# Editing a nanobody against Kelch-like protein 21

The target is Kelch-like protein 21 from *Folsomia candida*, possibly a single domain of it.

Target sequence: MFASETKENVERRVVVKDVEKGVMELMLGYMYCGEVTVLPDLLNLIDLYKAAHKYCMVPLRIWCAYQLAENYLNCDNVLELWSLAKTYEETGLMEETKRFMKAGKRQVFQDLELYLEFNKIFPDLMHELFLQ

Starting nanobody, numbered sequentially rather than by an antibody scheme: QVQLVESGGGLVQAGGSLRLSCAASGRTSNIYMMGWFRQAPGKERDIVAAIFVLTGIPYYADSVKGRFTISRDNAKNTVYLQMNSLKPEDTAVYYCNARLGRRSSSADRRSWGQGTQVTVSS

Backbone model:
């Protein structure tokens, strides 16, 4: 519990325990400067998103989700980013990834075997994309 | 261009545990999903568990939820399947699978290991 410490002090200690140094530096820069000054690569951006969600840093979380959609979303990662958005209930990213898949579903699901396997894994998504 | 090497199979009594490993080597940067499939004698190969590489988000078949855990070691390009509370119906050859992004040729979009036998005795 945090009874003897400020919320900010507890958050900094928890961040140090739970994140890699590179992500921690991005979070600390945001906390002290109000912005992330360099767009992280895709892996670090995903890790920063998860950390922002975990520690309830809402403006940072929204910024990360926006950057994922605007600067990284493509045919190769759209299913994974949709899954991320679904898992973390990130409505804006979920809708952007679904819109992307609807617009390019032949390119995303061109392999019949891939479609059949994803229909077993994500039947509700496949129903929405192909039957609406 | 991706090679998968499985290990950790074997014989175990019902209720026991095994941990499967799958090490990926080669051009692994294009892998977006890794997973485990199994094939029992006389049955089709079916999915067991999968994990997205970048996010680490897992999927499980209903028959193994709560008993099996898939995880990934980013530093080693290795996926694990922790199998607990094993039942005789889990007996199968377990295959590691990697799915590569569209930028790979279609012949290279899936890579399979050679399989590891899991046998659960009653």
């Amino acid at each position: 519990m945090f009874a003897s410490e400020t919320k900010e002090n507890v958050e900094r200690r928890v961040v140090v325990k739970d994140v890699e140094k590179g992500v921690m530096e991005l979070m600390l820069g945001y906390m002290y400067c109000g912005e992330v000054t360099v767009l992280p690569d895709l892996l670090n951006l995903i890790d920063l998103y998860k950390a922002a969600h975990k520690y309830c840093m809402v403006p940072l979380r929204i910024w990360c989700a926006y950057q994922l959609a605007e600067n990284y979303l493509n045919c190769d990662n759209v299913l994974e980013l949709w899954s991320l958005a679904k898992t973390y209930e990130e409505t804006g990213l979920m809708e952007e990834t679904k819109r992307f898949m609807k617009a390019g579903k032949r390119q995303v699901f061109q392999d019949l075997e891939l479609y059949l396997e994803f229909n077993k894994i994500f039947p509700d998504l496949m129903h929405e994309l192909f039957l609406q | 261009q991706v090679q998968l090497v499985e290990s950790g199979g074997g014989l175990v009594q019902a209720g026991g545990s095994l941990r499967l490993s799958c090490a990926a080597s080669g051009r692994t940067s294009n892998i977006y999903m890794m997973g485990w499939f199994r094939q029992a004698p006389g049955k089709e190969r079916d999915i067991v568990a999968a994990i997205f590489v970048l996010t680490g988000i897992p999927y499980y078949a209903d028959s193994v939820k709560g008993r099996f855990t898939i995880s990934r070691d980013n530093a080693k390009n290795t996926v694990y399947l922790q199998m607990n509370s094993l039942k005789p119906e889990d007996t199968a050859v377990y295959y590691c699978n990697a799915r590569l992004g569209r930028r790979s040729s279609s012949a290279d979009r899936r890579s399979w290991g050679q399989g590891t036998q899991v046998t659960v005795s009653s």

Every structure and outcome here reflects a computational prediction of the interface, not a laboratory measurement.

## Y59K, R99S and R109K

For Y59K, R99S and R109K together, predicted binding was lower than for the starting design. In the binder's CDR3, S99 gave up arginine's salt bridge with target E117 and its packing against L114, while K109 gained a salt bridge with target D111. In CDR2, K59 kept tyrosine's contact with target I121 and added F122. The pose also shifted, and binder D46 lost its salt bridge with target K120. The broken charge pairs may have outweighed the new one, though no edit was isolated.

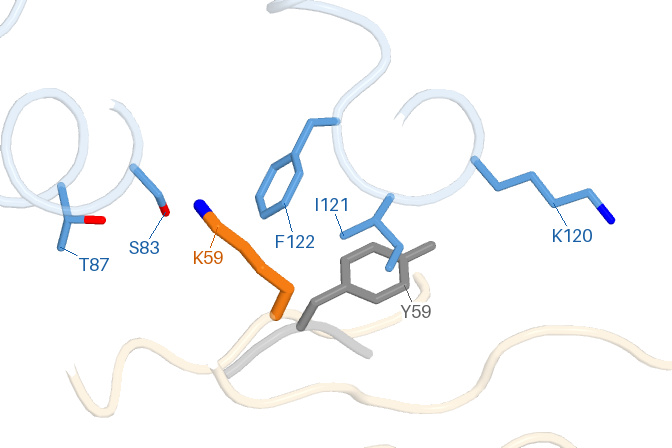
Y59K near target K120, I121 and F122, with the old side chain gray, the new one orange and target residues blue. Dashes in these pictures mark polar contacts in a single prediction; the text follows the consensus of the predictions, so the two can differ.

## T55V, R102P and R110S

T55V, R102P and R110S made predicted binding stronger, and this candidate became the best design so far. In CDR2, valine gave up threonine's side-chain hydrogen bond to target E80 but kept the backbone bonds and the packing against target I46, E80 and L84. A methyl replacing a hydroxyl plausibly suited that partly hydrophobic spot.

In CDR3, P102 traded arginine's hydrogen bonds for a backbone bond to target Q110 and wider packing that took in V108 and Q110. S110 lost arginine's salt bridges with target E113 and E117. The gain belonged to the combination.

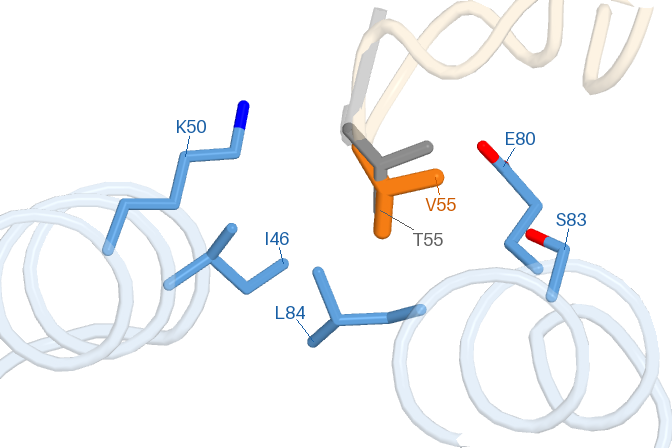
T55V among target I46, K50, E80, S83 and L84.

## I57V

Variant I57V showed a predicted loss in affinity relative to the new best design. Either side chain at this CDR2 position rested against target L84 and T87, although neighboring binder V55 lost contact with target I46. Valine is one carbon smaller and may have filled the space less well. Isoleucine stayed.

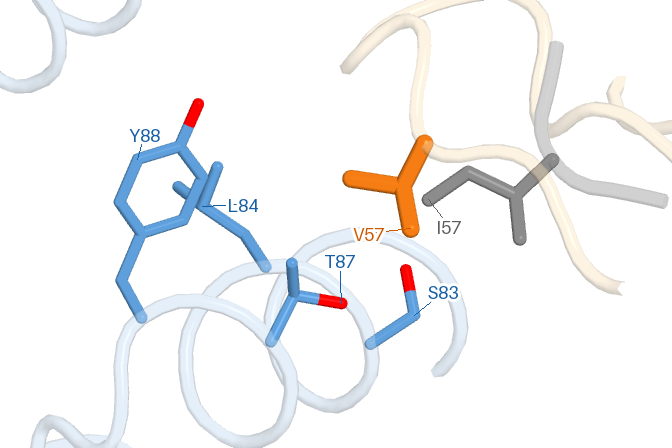
I57V beside target S83, L84, T87 and Y88.

## Y32L, V53A and L54E

For Y32L, V53A and L54E, predicted binding was far lower, and no reliable pose emerged. Previously, Y32 in the binder's CDR1 had lain against target E80 and F118. In CDR2, V53 and L54 had made backbone hydrogen bonds to target E80, with L54 also touching L42 and I46. A glutamate between hydrophobic residues and another glutamate was a plausible liability, but the other edits could also have contributed.

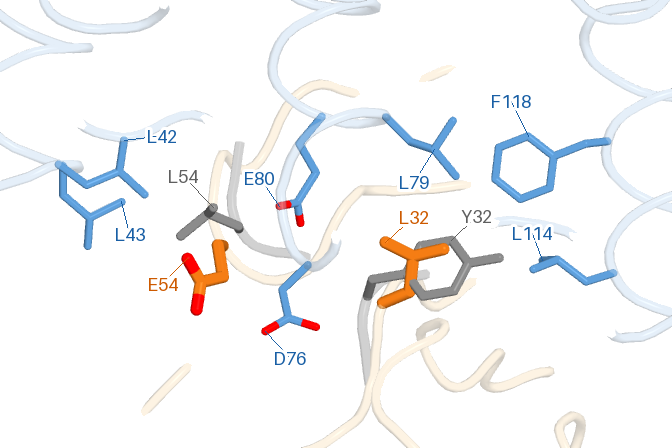
L54E and Y32L with target L42, L43, L79, E80 and F118.

## R99T

R99T made predicted binding much weaker. The binder's arginine had formed a salt bridge with target E117, whereas the short, neutral threonine only grazed L114. Binder F52 also lost its contact with target L79, and binder R103 its backbone bond to target D76. This lone edit suggested that reach and positive charge mattered at position 99.

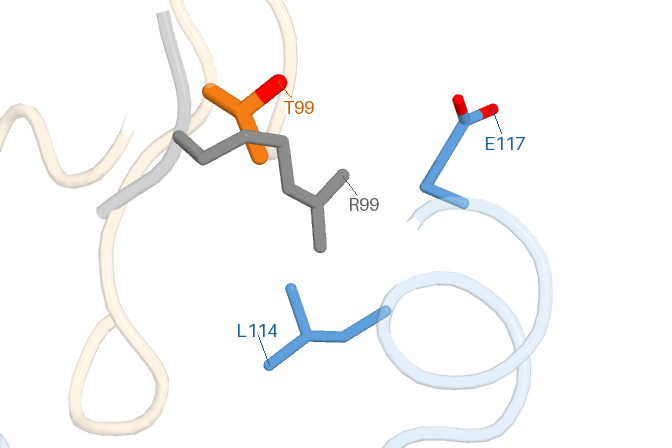
R99T near target L114 and E117.

## L54A, I57L and S110W

The variant with L54A, I57L and S110W showed a large predicted loss in affinity and had no trustworthy pose. Alanine shortened the side chain that had met target L42 and I46, and leucine moved the branch point of the one facing target L84 and T87. Tryptophan added bulk where serine had made no stable contact. Poorer CDR2 packing was one possible cause, but without a pose the effects could not be traced.

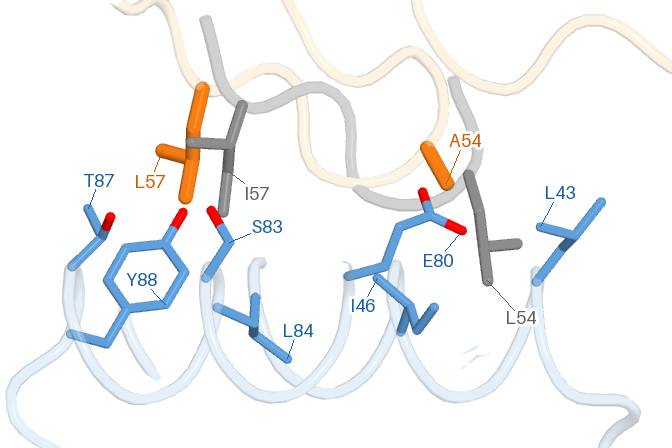
L54A and I57L near target L43, I46, E80, L84 and T87.

## L54R, P102V and R109K

For L54R, P102V and R109K, predicted binding was lower. Binder R54 formed a salt bridge with target E80 and touched L43, but left L42 and I46. Binder residues 53, 54 and 55 all lost their backbone bonds to target E80. In CDR3, V102 kept only target C75 of proline's packing partners and moved its backbone bond from Q110 to D76, while K109 lost arginine's hydrogen bond to target Q110. The new charge pair apparently could not offset these losses.

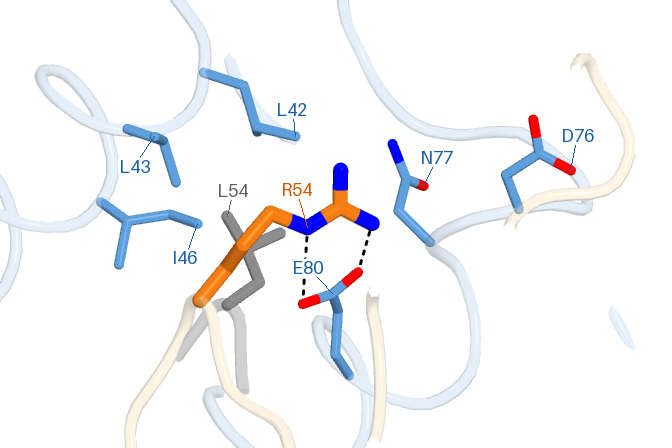
L54R among target L42, L43, I46 and E80.

## G101Y

G101Y made predicted binding much weaker. This CDR3 glycine had only brushed target D76, whereas tyrosine packed against it and hydrogen-bonded to its backbone. However, binder R103 lost its own backbone bond to target D76 and its contact with C75, and binder V55 left target I46. The loop may have needed glycine's small size or unusual backbone freedom more than an added contact.

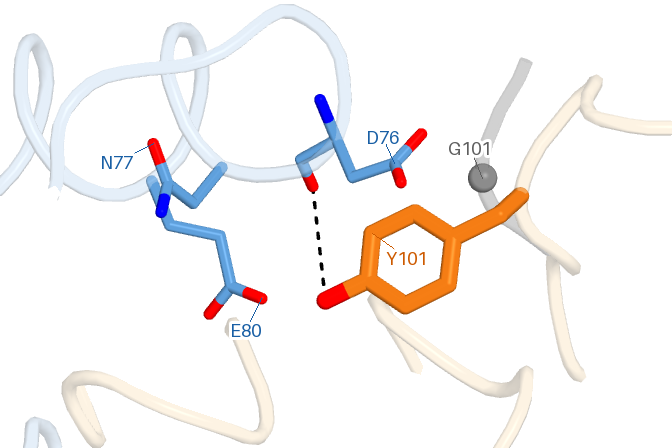
G101Y beside target D76, N77 and E80.

## L54I, R99H and P102G

The variant with L54I, R99H and P102G showed a predicted loss in affinity. Binder I54 touched target L43 in place of I46. H99 packed against target L114 and E117, but offered E117 a hydrogen bond instead of a salt bridge. G102 lost all of proline's packing and moved its backbone bond from target Q110 to D76. Any of these changes could have been costly.

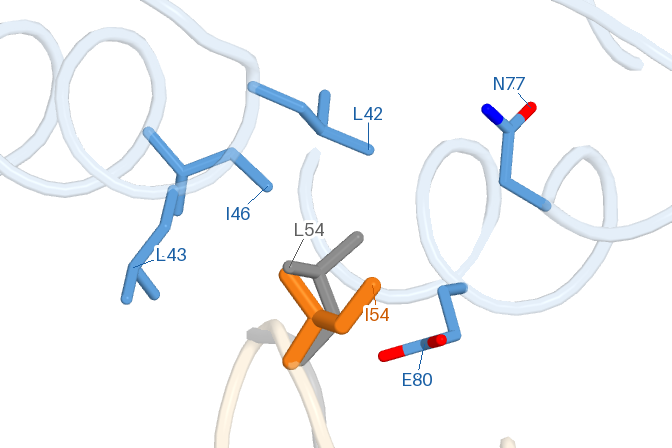
L54I among target L42, L43, I46 and E80.

## L54G

For L54G, predicted binding was lower. Glycine kept the backbone bond to target E80 but had no side chain to pack against L42, I46 or E80. Binder Y32 and V53 also lost their contacts with target E80. Leucine therefore seemed both to cover a hydrophobic patch and to help seat its neighbors.

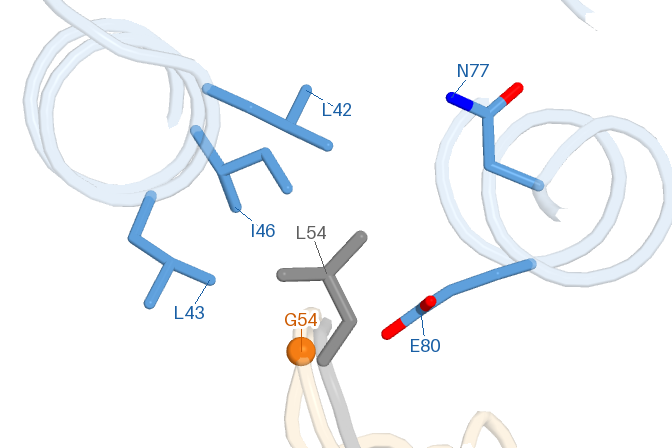
L54G near target L42, L43, I46 and E80.

## R103S

R103S made predicted binding stronger and was carried forward into the best design so far. The CDR3 arginine had packed against target C75 and D76 and formed a salt bridge with D76. Serine gave these up, kept the backbone bond to target D76 and added a side-chain hydrogen bond to it. A short hydroxyl may have engaged the aspartate at less cost than holding a long, flexible arginine in place.

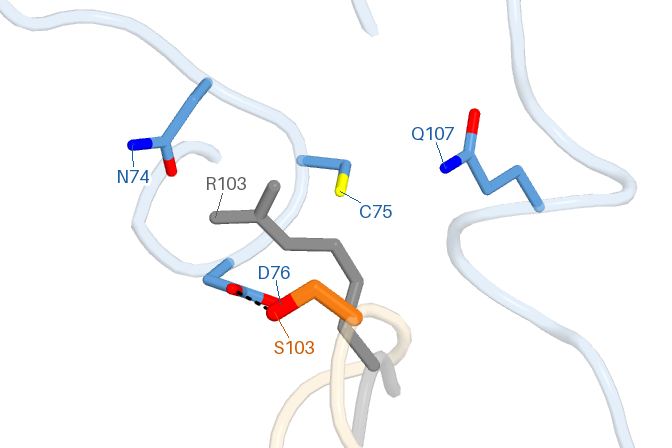
R103S beside target N74, C75, D76 and Q107.

## L54D, I57V and R99K

The variant with L54D, I57V and R99K showed a large predicted loss in affinity, with no dependable pose. Aspartate put a negative charge where leucine had met target L42 and I46, close to acidic E80. I57V had already fared worse alone. Lysine kept the charge of binder R99, which in the best design so far simply lay against target L114. The CDR2 edits were plausible causes, but lysine's effect remained unknown.

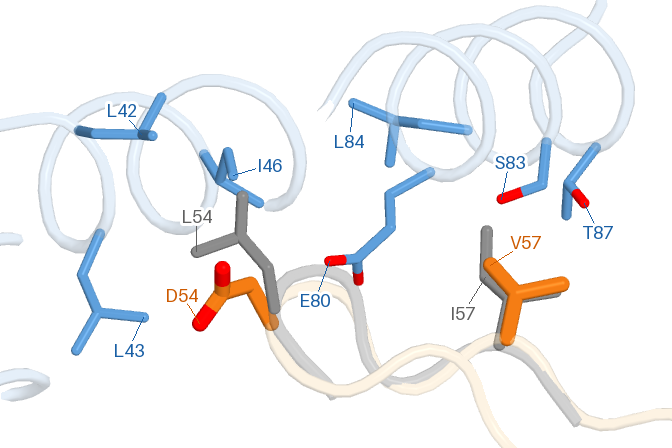
L54D and I57V, laid onto the earlier design's pose, near target L42, I46, E80, L84 and T87.

## Y32F

For Y32F, predicted binding was higher, and this candidate became the best design so far. Without its hydroxyl, the CDR1 ring still lay against target L79 and E80 but touched L114 instead of F118. In CDR3, binder R99 and S110 gained contacts with target E113, and binder R109 with target D111. The less polar ring probably suited the surrounding leucines and may have let CDR3 settle differently.

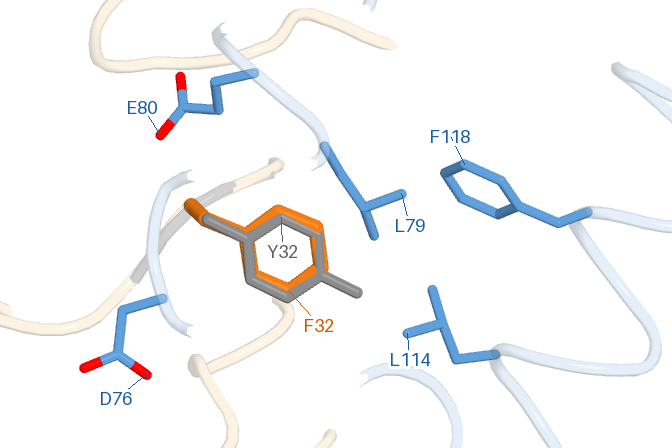
Y32F among target L79, E80, L114 and F118.

## Y59I

Y59I left predicted binding about the same, and tyrosine was retained. The binder's tyrosine had touched target I121 and F122, while isoleucine reached only F122. An aromatic ring thus appeared dispensable at this CDR2 position.

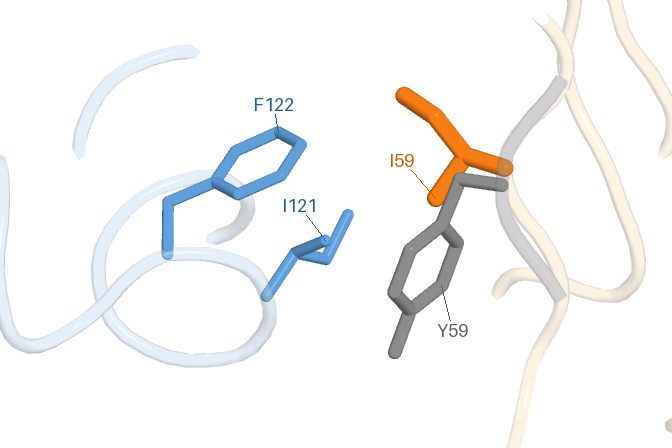
Y59I beside target I121 and F122.

## L54F

Variant L54F showed a predicted loss in affinity. Phenylalanine kept leucine's packing and backbone bond with target E80, but met L43 instead of L42 and I46. Binder S110 also lost its hydrogen bond to target E113. Hydrophobicity alone seemed insufficient here, as the larger, flat ring probably fitted less well than leucine.

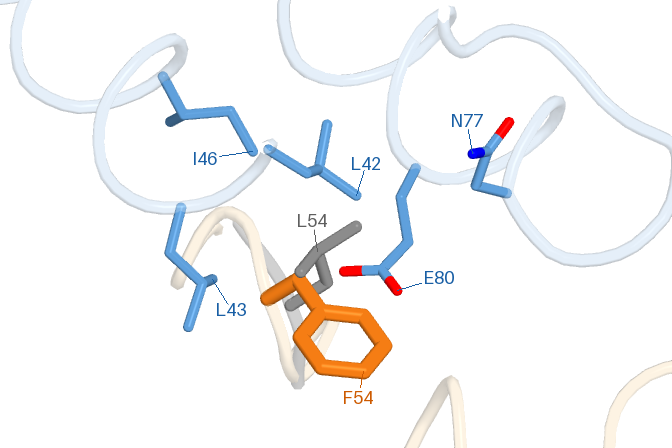
L54F among target L42, L43, I46 and E80.

## Y59F

For Y59F, predicted binding held roughly steady, so tyrosine stayed. Both rings packed against target I121 and F122, suggesting that the hydroxyl contributed little. Binder M33, F52 and R109 lost contacts with target F118, F122 and D111, respectively, without a clear cost.

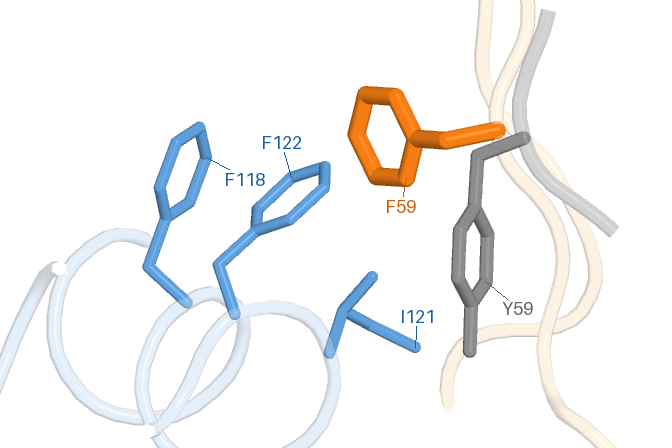
Y59F beside target F118, I121 and F122.

## The resulting design

The best design overall carried Y32F, T55V, R102P, R103S and R110S. It was predicted to bind far better than the starting nanobody, with a confidently modelled interface.

Final sequence: QVQLVESGGGLVQAGGSLRLSCAASGRTSNIFMMGWFRQAPGKERDIVAAIFVLVGIPYYADSVKGRFTISRDNAKNTVYLQMNSLKPEDTAVYYCNARLGPSSSSADRSSWGQGTQVTVSS

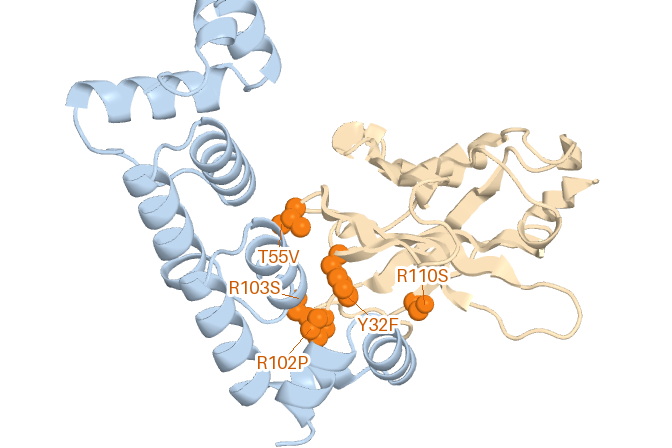
The final complex, with the target pale blue, the binder pale orange and side chains that differ from the start as orange spheres.

## What this target wants from a binder

The predictions favored closely fitted hydrophobic side chains against the target's helices. In CDR2, that meant L54 against target L42 and I46, V55 against target I46 and L84, and I57 against target L84 and T87, with backbone hydrogen bonds from binder positions 53 to 55 to target E80. In CDR1, phenylalanine was preferred to tyrosine at position 32, beside target L79 and L114. Binder position 59 tolerated tyrosine, phenylalanine or isoleucine against target F122.

In CDR3, the predictions favored arginine at 99, which in the final model formed salt bridges with target D111, E113 and E117. They also favored glycine at 101 and serine at 103, near target D76. Proline at 102 and serine at 110, like valine at 55, were supported only as part of a combination.

Binder M33, F37, D46, I47 and F52 were never edited, so their preferences remained untested. In the final model they met the target's E117 to F122 stretch, with F52 also reaching target L79, E80 and S83.

The predictions argued against shrinking, enlarging or charging binder L54, although charges there were tried only alongside other edits. They also disfavored shortening I57, putting a short neutral residue at 99 and adding bulk at 101. A new salt bridge or hydrogen bond was not in itself a sign of better predicted binding, especially when neighboring backbone bonds were lost.